The binder covers a patch on a Pseudonocardiaceae protein that contains a bifunctional deaminase-reductase C-terminal domain. The patch combines a loop of mixed polar and hydrophobic residues with a helical face bearing aromatic and acidic side chains.

The target sequence is MRNLVLYMQQTLNGFGTDPGDQMEWIKISEETWEFTYWIHQTCDAVVLGRKVYEDFLTFWPDAAKDESDSDLARHARWFKDVKKYVVSSTLTETDPAWPNTEILGDVEAIKPIKEQDGKNLVIFGGIDVLNSFAKAGLIDDYYLHVNPSAIPEGRLLIDTKVDLELADVKTHKTGTVVVHYTRG

The starting 68-residue minibinder is SWKGASFKEKMFLLVVLTEDEKALLYSLPEEDIQKVGKVMAETWKEHHNVDKVKEAGVKAIKEFLAQQ

Modelled complex:
């Protein structure tokens, strides 16, 4: 059995995106990268929606060209190699520049994958796909990075009714609070 | 804020600059923020090295601040 883990950034007031998708409210720190390395050790697959997949294609395969020991370069190389599942009913093929990628027609296709032996799977978004997984009761762990900024409008990160149990809280020097909730 | 930035340009600003450097960046007029992002993207294209991208970005920020 493999757990499905949600990793997402949000504003203080619960938005996962701002209207211009500027991402200025997201704070990145050493603790952010330490959490990322924990993901590298505990997860062997990534789950993405189509829009996030398409955005990530413009950056992550190219970033893997950096052979340095920087946090970004190390993550980019892990991301290139790791198994990727793209949830889409409209995507018909994957880009070979970002290998080891498989298309799932809907969120229910994750169920037989969760029944396999292996490490955990991490969802990096987007909002539509993560809420489809949440509505189906398929997310086991929610790691929500609550940034110390509220914005006047945006899209709610979690727009589905869920009832969760608090497992842990950690703070970053930047004022970000990471809340860990379990499905129960 | 930098409206019209590509995802790649936003990612470089987000993950390459420190929070203090971002604070300086976002104190600039939007057109100068755009120029910083473009310098960083061009530096990446030439070198494929995030440390060089950071150096170029910080240098550009300091130059624009000196013009204020």

All structures and outcomes here are computed, not measured. Mutations are always in the binder, and each round is built on and compared with the best design so far, called the template.

The first round tries Ser1Lys/Glu19Arg. Ser1 makes a backbone hydrogen bond to target Glu24, while Glu19 forms a salt bridge with target Lys27 and bonds to the Ile28 backbone. What does the pair do to binding? It is predicted to weaken it greatly. No reliable placement emerges, so new contacts are unknown, but arginine beside the positive Lys27 would plausibly be repelled.

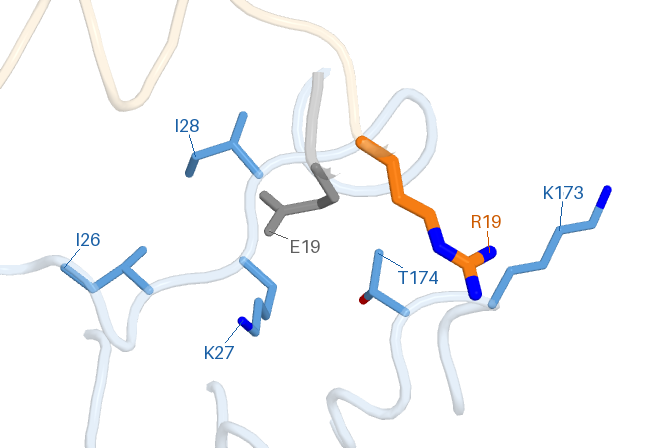
Glu19Arg near target Ile26, Lys27 and Ile28, with the old side chain gray, the new one orange and target residues blue. These views use one predicted model apiece and draw its polar contacts as dashes; the discussion ignores those that don't recur across predictions.

Next comes Lys8Leu/Trp44Phe. Lys8 lies against target Phe59 and pairs with Asp62; Trp44 hydrogen-bonds to that aspartate and touches Ala63 and Asp66. Is the predicted effect enhancing, neutral or detrimental? Detrimental. Leu8 keeps Phe59 and Phe44 keeps Asp62 and Ala63, but neither can make a polar bond to Asp62, which may explain the loss.

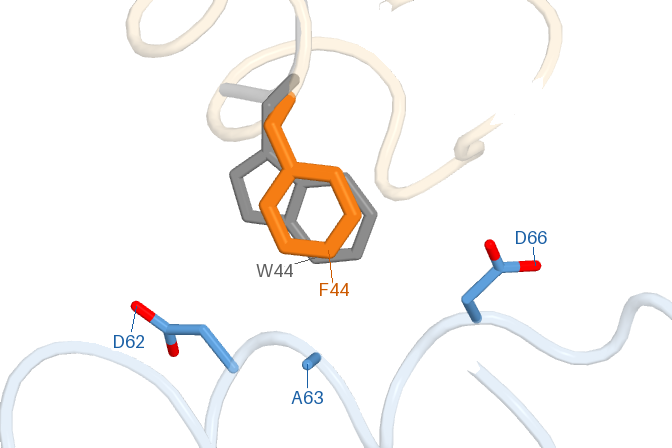
Trp44Phe beside target Asp62, Ala63 and Asp66.

Phe12Ile/Glu19Lys changes a ring that touches target Phe59 and the acid paired with target Lys27. Is it likely to harm binding? Yes, harm is predicted. Ile12 still reaches Phe59, but Lys19 finds no lasting partner, so charge reversal is a reasonable suspect.

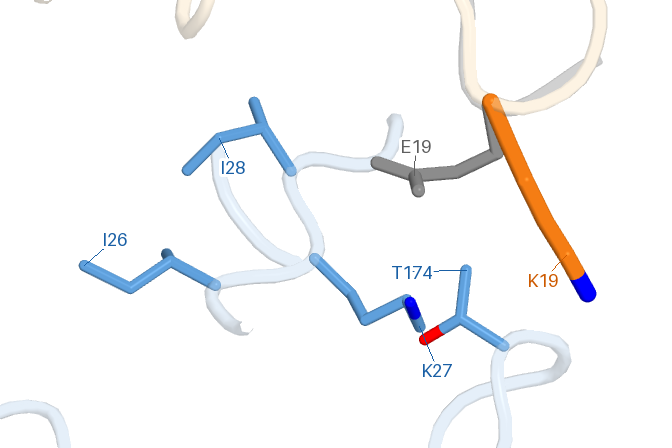
Glu19Lys near target Ile26, Lys27 and Ile28.

Lys8Arg/Leu14Phe alters the partner of target Asp62 and a leucine resting on target Ile26 and Ile28. What happens to predicted binding? It weakens. Arg8 keeps the salt bridge but trades Phe59 for the target's Thr58 backbone, and Phe14 turns toward target Gln22, Met23 and Glu24. Either rearrangement could be responsible.

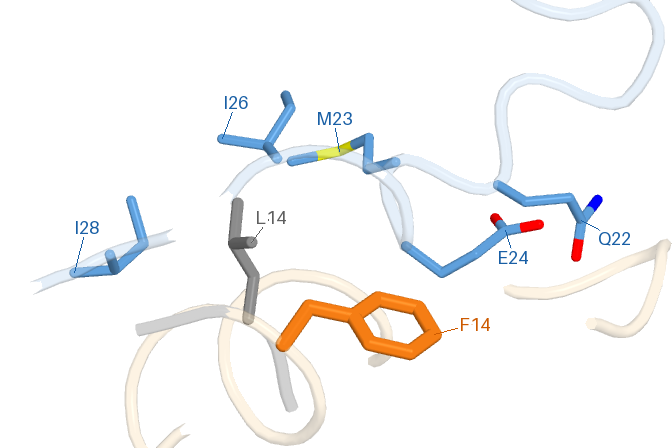
Leu14Phe among target Gln22, Met23, Glu24, Ile26 and Ile28.

In Ser1Tyr/His48Asn, the serine bonded to target Glu24 changes along with a loop histidine touching target Lys65. How would you classify the predicted effect? Strongly detrimental. Asn48 keeps Lys65, while Tyr1 leans on target Gln22, and binder positions 1 and 2 both lose their bonds to Glu24. That may contribute, though the contacts hardly explain so large a drop.

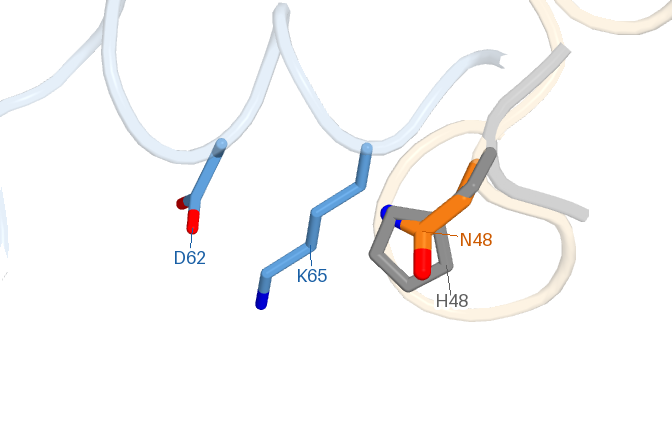
His48Asn beside target Asp62 and Lys65.

Lys8Leu/Glu19Arg replaces the residues that form salt bridges with target Asp62 and Lys27. Is this likely to be harmful? Yes, severely so in the prediction. The binder cannot be placed with any certainty, perhaps because both charge pairs are gone.

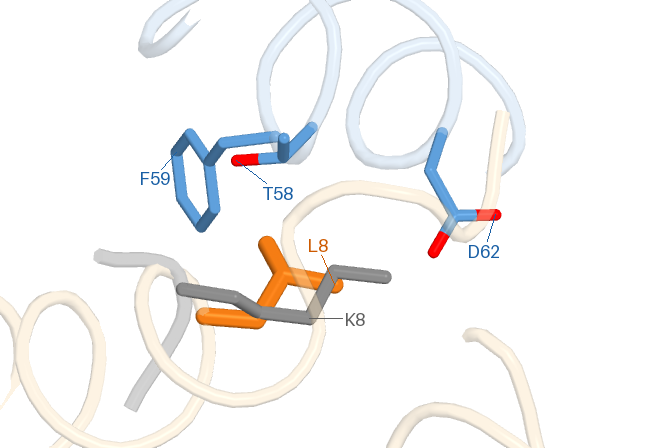
Lys8Leu near target Thr58, Phe59 and Asp62, with the variant laid onto the template's pose.

Lys3His/Phe12Tyr changes a lysine that grazes target Gln22 and the ring beside target Phe59. What does it do to binding? Modelled binding weakens. Both new residues keep the old contacts, which leaves the result unexplained.

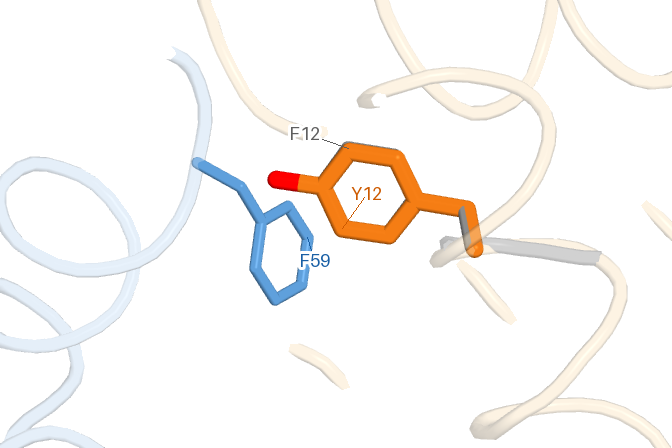
Phe12Tyr beside target Phe59.

Ser1Lys/Leu14Asn revisits the serine at target Glu24 and the leucine on target Ile26 and Ile28. Is the expected effect enhancing, neutral or detrimental? Roughly neutral, and the template stays. Lys1 only brushes target Gln22, and the Glu24 backbone bonds disappear. Asn14 bonds to the Gln22 backbone and touches Met23, while binder Lys22 bonds to the target's Ile26 backbone, possibly compensating. Since Ser1Lys is tolerated here, suspicion for the first round falls on Glu19Arg.

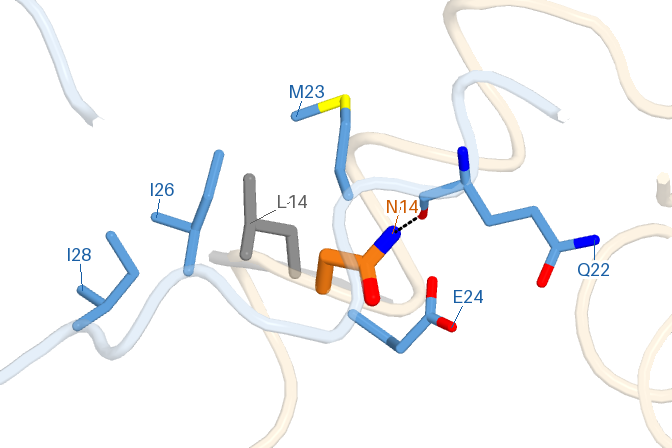
Leu14Asn among target Gln22, Met23, Glu24, Ile26 and Ile28.

Trp2Thr/Trp44Phe replaces two tryptophans, one bonded through its backbone to target Glu24, the other lying over target Asp62, Ala63 and Asp66. Is harm likely? No, the pair is predicted to help, and it becomes the template. Thr2 keeps the Glu24 bond and adds bonds to target Gln22, which Ser1 now also engages. Phe44 covers the same surface, and binder His48 takes over the hydrogen bond to Asp62. A small polar residue may fit the target loop better, although neither mutation is tested alone.

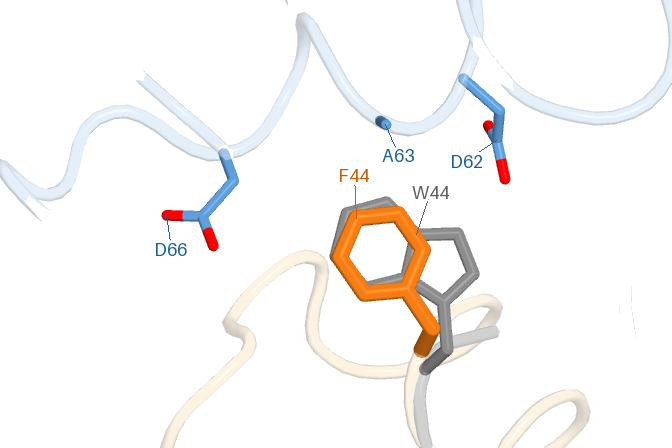
Trp44Phe against target Asp62, Ala63 and Asp66.

Thr2Leu/Phe44Leu changes those positions again, the threonine bonded to target Gln22 and Glu24 and the ring spanning target Asp62 to Asp66. What becomes of predicted binding? It weakens sharply. Leu2 retains the backbone bonds but lacks a hydroxyl for Gln22, and Leu44 reaches only Asp62. Lost polar bonding and reduced coverage may both matter.

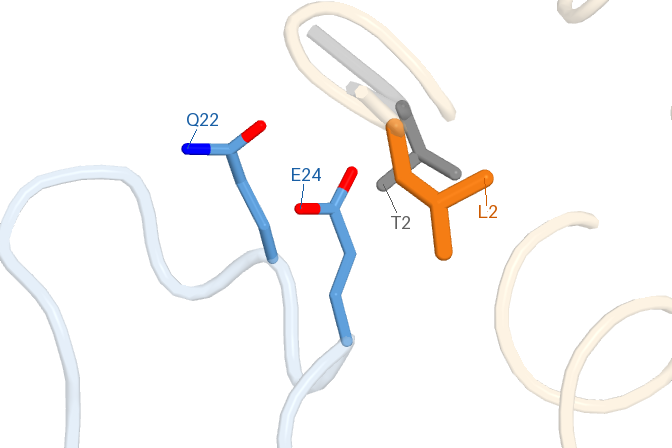
Thr2Leu beside target Gln22 and Glu24.

Now consider Phe7Ser/Val50Ile. Phe7 nestles among target Met23, Asp55, Phe56 and Phe59, and Val50 makes a backbone bond to target Asp66. Which class does the predicted effect fall into? Strongly detrimental. Ile50 keeps its bond and touches target Leu72, but Ser7 only skims target Asp55 and Thr58, probably leaving a largely hydrophobic pocket unfilled.

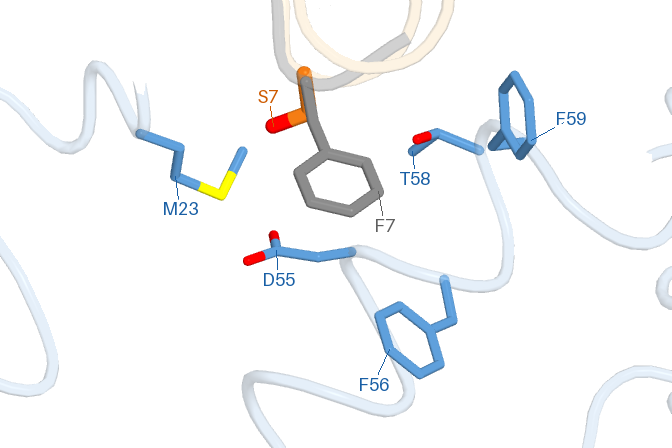
Phe7Ser among target Met23, Asp55, Phe56, Thr58 and Phe59.

Phe7Tyr/Val50Tyr puts tyrosine at both the pocket by target Phe56 and the site by target Asp66. Is it likely to hurt? Yes, a large loss is predicted. Tyr7 keeps its neighbours and Tyr50 spreads over target Ala63, Asp66 and Leu72, while binder Lys8 and His48 lose their respective contacts with Phe59 and Asp62. A buried hydroxyl or crowding could be costly, but the contacts do not settle it.

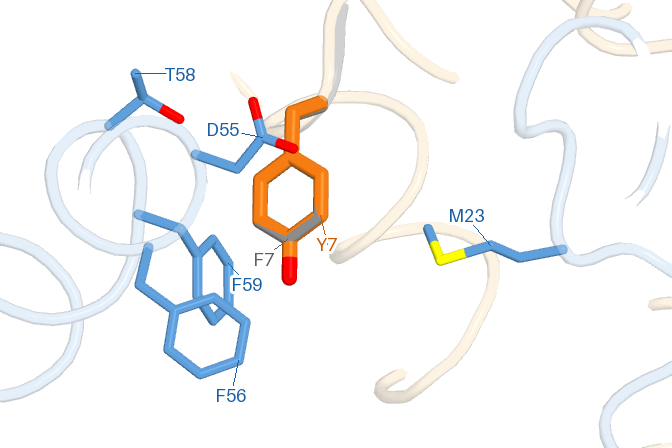
Phe7Tyr among target Met23, Asp55, Phe56, Thr58 and Phe59.

Ser1Tyr/Met11Trp changes the serine now bonded to target Gln22 and a methionine lying on target Phe59 and Trp60. What does it do to binding? The prediction is much weaker binding. Tyr1 retains a backbone bond to Gln22 and Trp11 also reaches target Met23, but binder Thr2 loses a bond to Gln22, and binder Lys10 leaves Gln22 and Met23. Added bulk may disturb the fit along this loop.

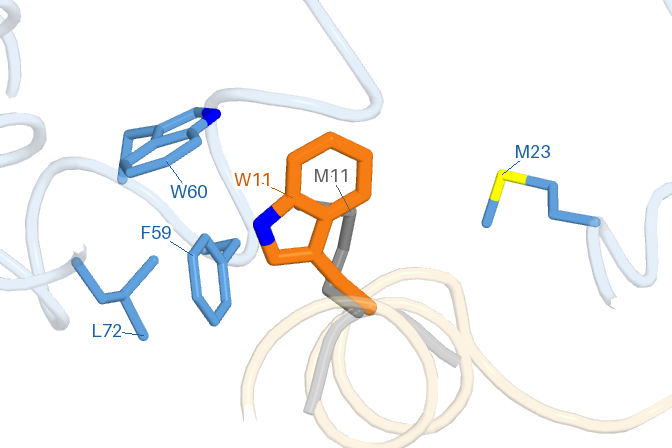
Met11Trp among target Met23, Phe59, Trp60 and Leu72.

Lys8Pro/Glu19Asp again alters the partners of target Asp62 and Lys27. Enhancing, neutral or detrimental? Strongly detrimental, by the computation. The binder shifts, Pro8 meets target Met23, and Asp19 has no stable contact. Both salt bridges vanish, and proline may also distort the first helix.

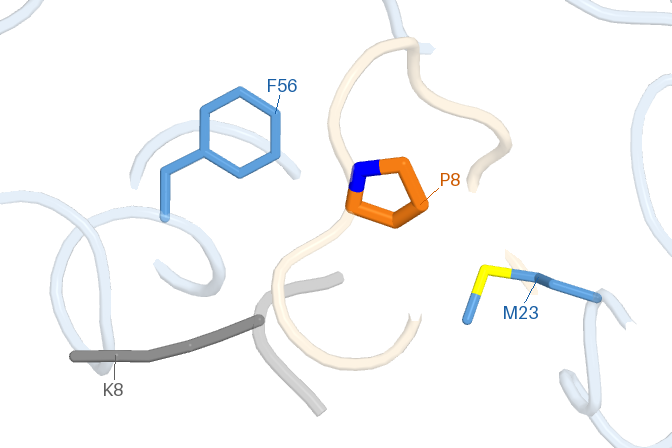
Lys8Pro near target Met23 and Phe56, with the old binder laid onto the new pose.

Lys3Arg/Glu19Arg changes the lysine grazing target Gln22 and the glutamate at target Lys27 and Ile28. Should we expect harm? Yes, predicted binding falls steeply. Arg3 settles against Gln22, but Arg19 holds on to nothing, again suggesting that a positive charge is unwelcome there.

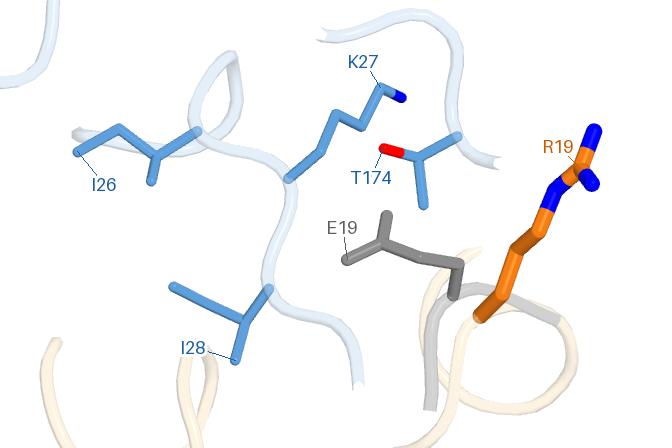
Glu19Arg near target Ile26, Lys27 and Ile28.

In Ala5Leu/Val15Leu, the alanine has no consistent target contact and the valine touches only target Leu72. What does the pair do to binding? It is predicted to strengthen it, and both mutations join the template. Leu5 stays clear of the target, whereas Leu15 reaches target Ile28, Trp33, Phe59 and Trp60 as well as Leu72. The longer side chain probably fills a hydrophobic hollow, though a contribution from Leu5 cannot be excluded.

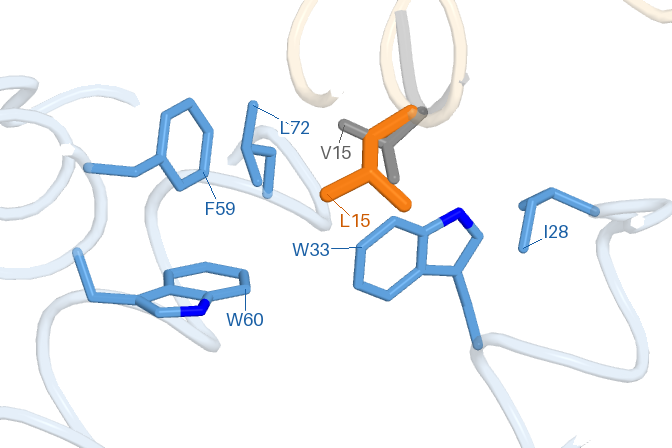
Val15Leu among target Ile28, Trp33, Phe59, Trp60 and Leu72.

Leu14Gly/Val50Ala trims the leucine on target Ile26 and Ile28 and the valine by target Asp66 and Leu72. How should the predicted effect be classed? About neutral, so the template is kept. Gly14 scarcely reaches Ile28, while Ala50 preserves the backbone bond and the Leu72 contact. Neither original side chain appears essential.

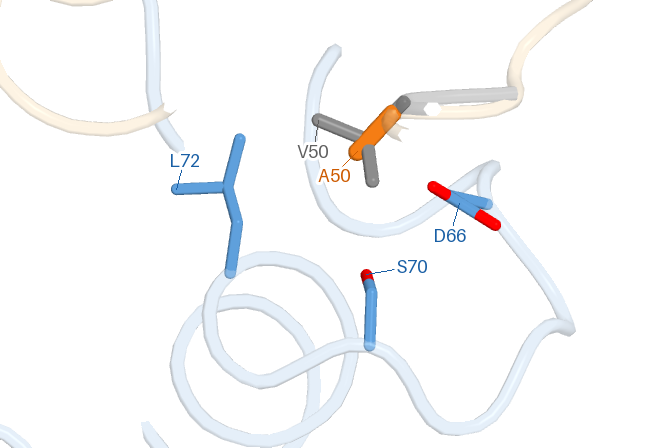
Val50Ala beside target Asp66, Ser70 and Leu72.

Phe12Glu/Glu19Asp changes the ring on target Phe59 and shortens the acid at target Lys27. Is it likely to be harmful? Yes, binding is expected to weaken. Glu12 still touches Phe59, now setting a charge against an aromatic face. Asp19 touches Lys27 but loses the salt bridge and the bond to target Ile28, suggesting that reach matters as well as charge.

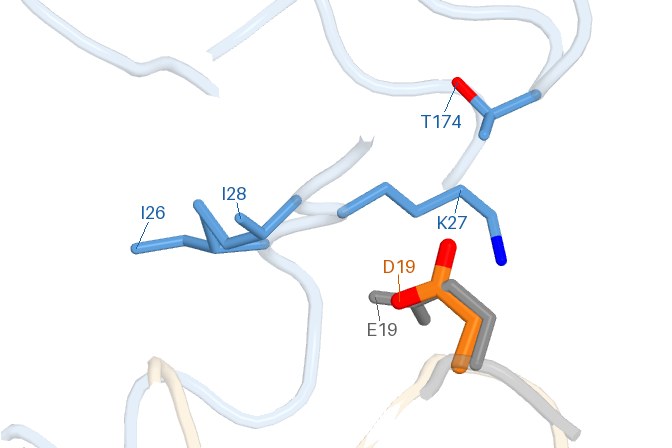
Glu19Asp near target Ile26, Lys27 and Ile28.

The best design overall carries Trp2Thr/Ala5Leu/Val15Leu/Trp44Phe. It has a confidently modelled interface and is predicted to bind better than the starting design.

Its sequence is STKGLSFKEKMFLLLVLTEDEKALLYSLPEEDIQKVGKVMAETFKEHHNVDKVKEAGVKAIKEFLAQQ

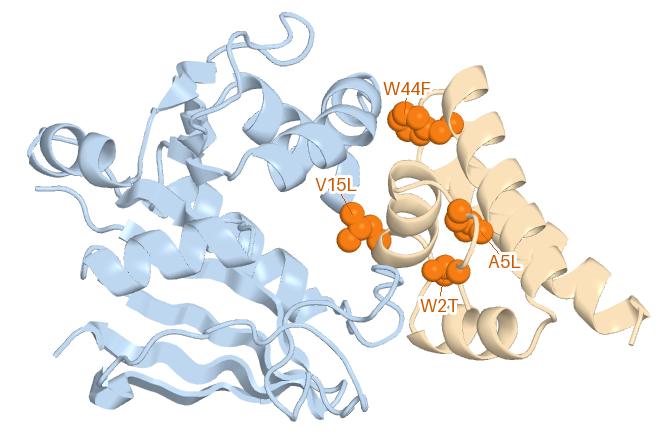
The final complex, with the target pale blue, the binder pale orange and side chains that differ from the start shown as orange spheres.

For this target, the predictions favor a hydrophobic core from the binder's first helix: Phe7, Met11 and Phe12 around target Phe59, and Leu15 reaching toward target Trp33 and Trp60. Around that core they favor Glu19 for target Lys27 and the Ile28 backbone, Lys8 for target Asp62, small hydroxyl-bearing residues at positions 1 and 2 for target Gln22 and Glu24, and an aromatic ring at position 44. Position 14 tolerates asparagine or glycine, and position 50 tolerates alanine.

Because mutations come in pairs, individual blame remains an inference. Still, the predictions argue against a positive or shorter residue at 19, replacing Phe7, Lys8 or Phe12, leucine at 2 together with leucine at 44, and larger rings at 1, 11, 14 or 50.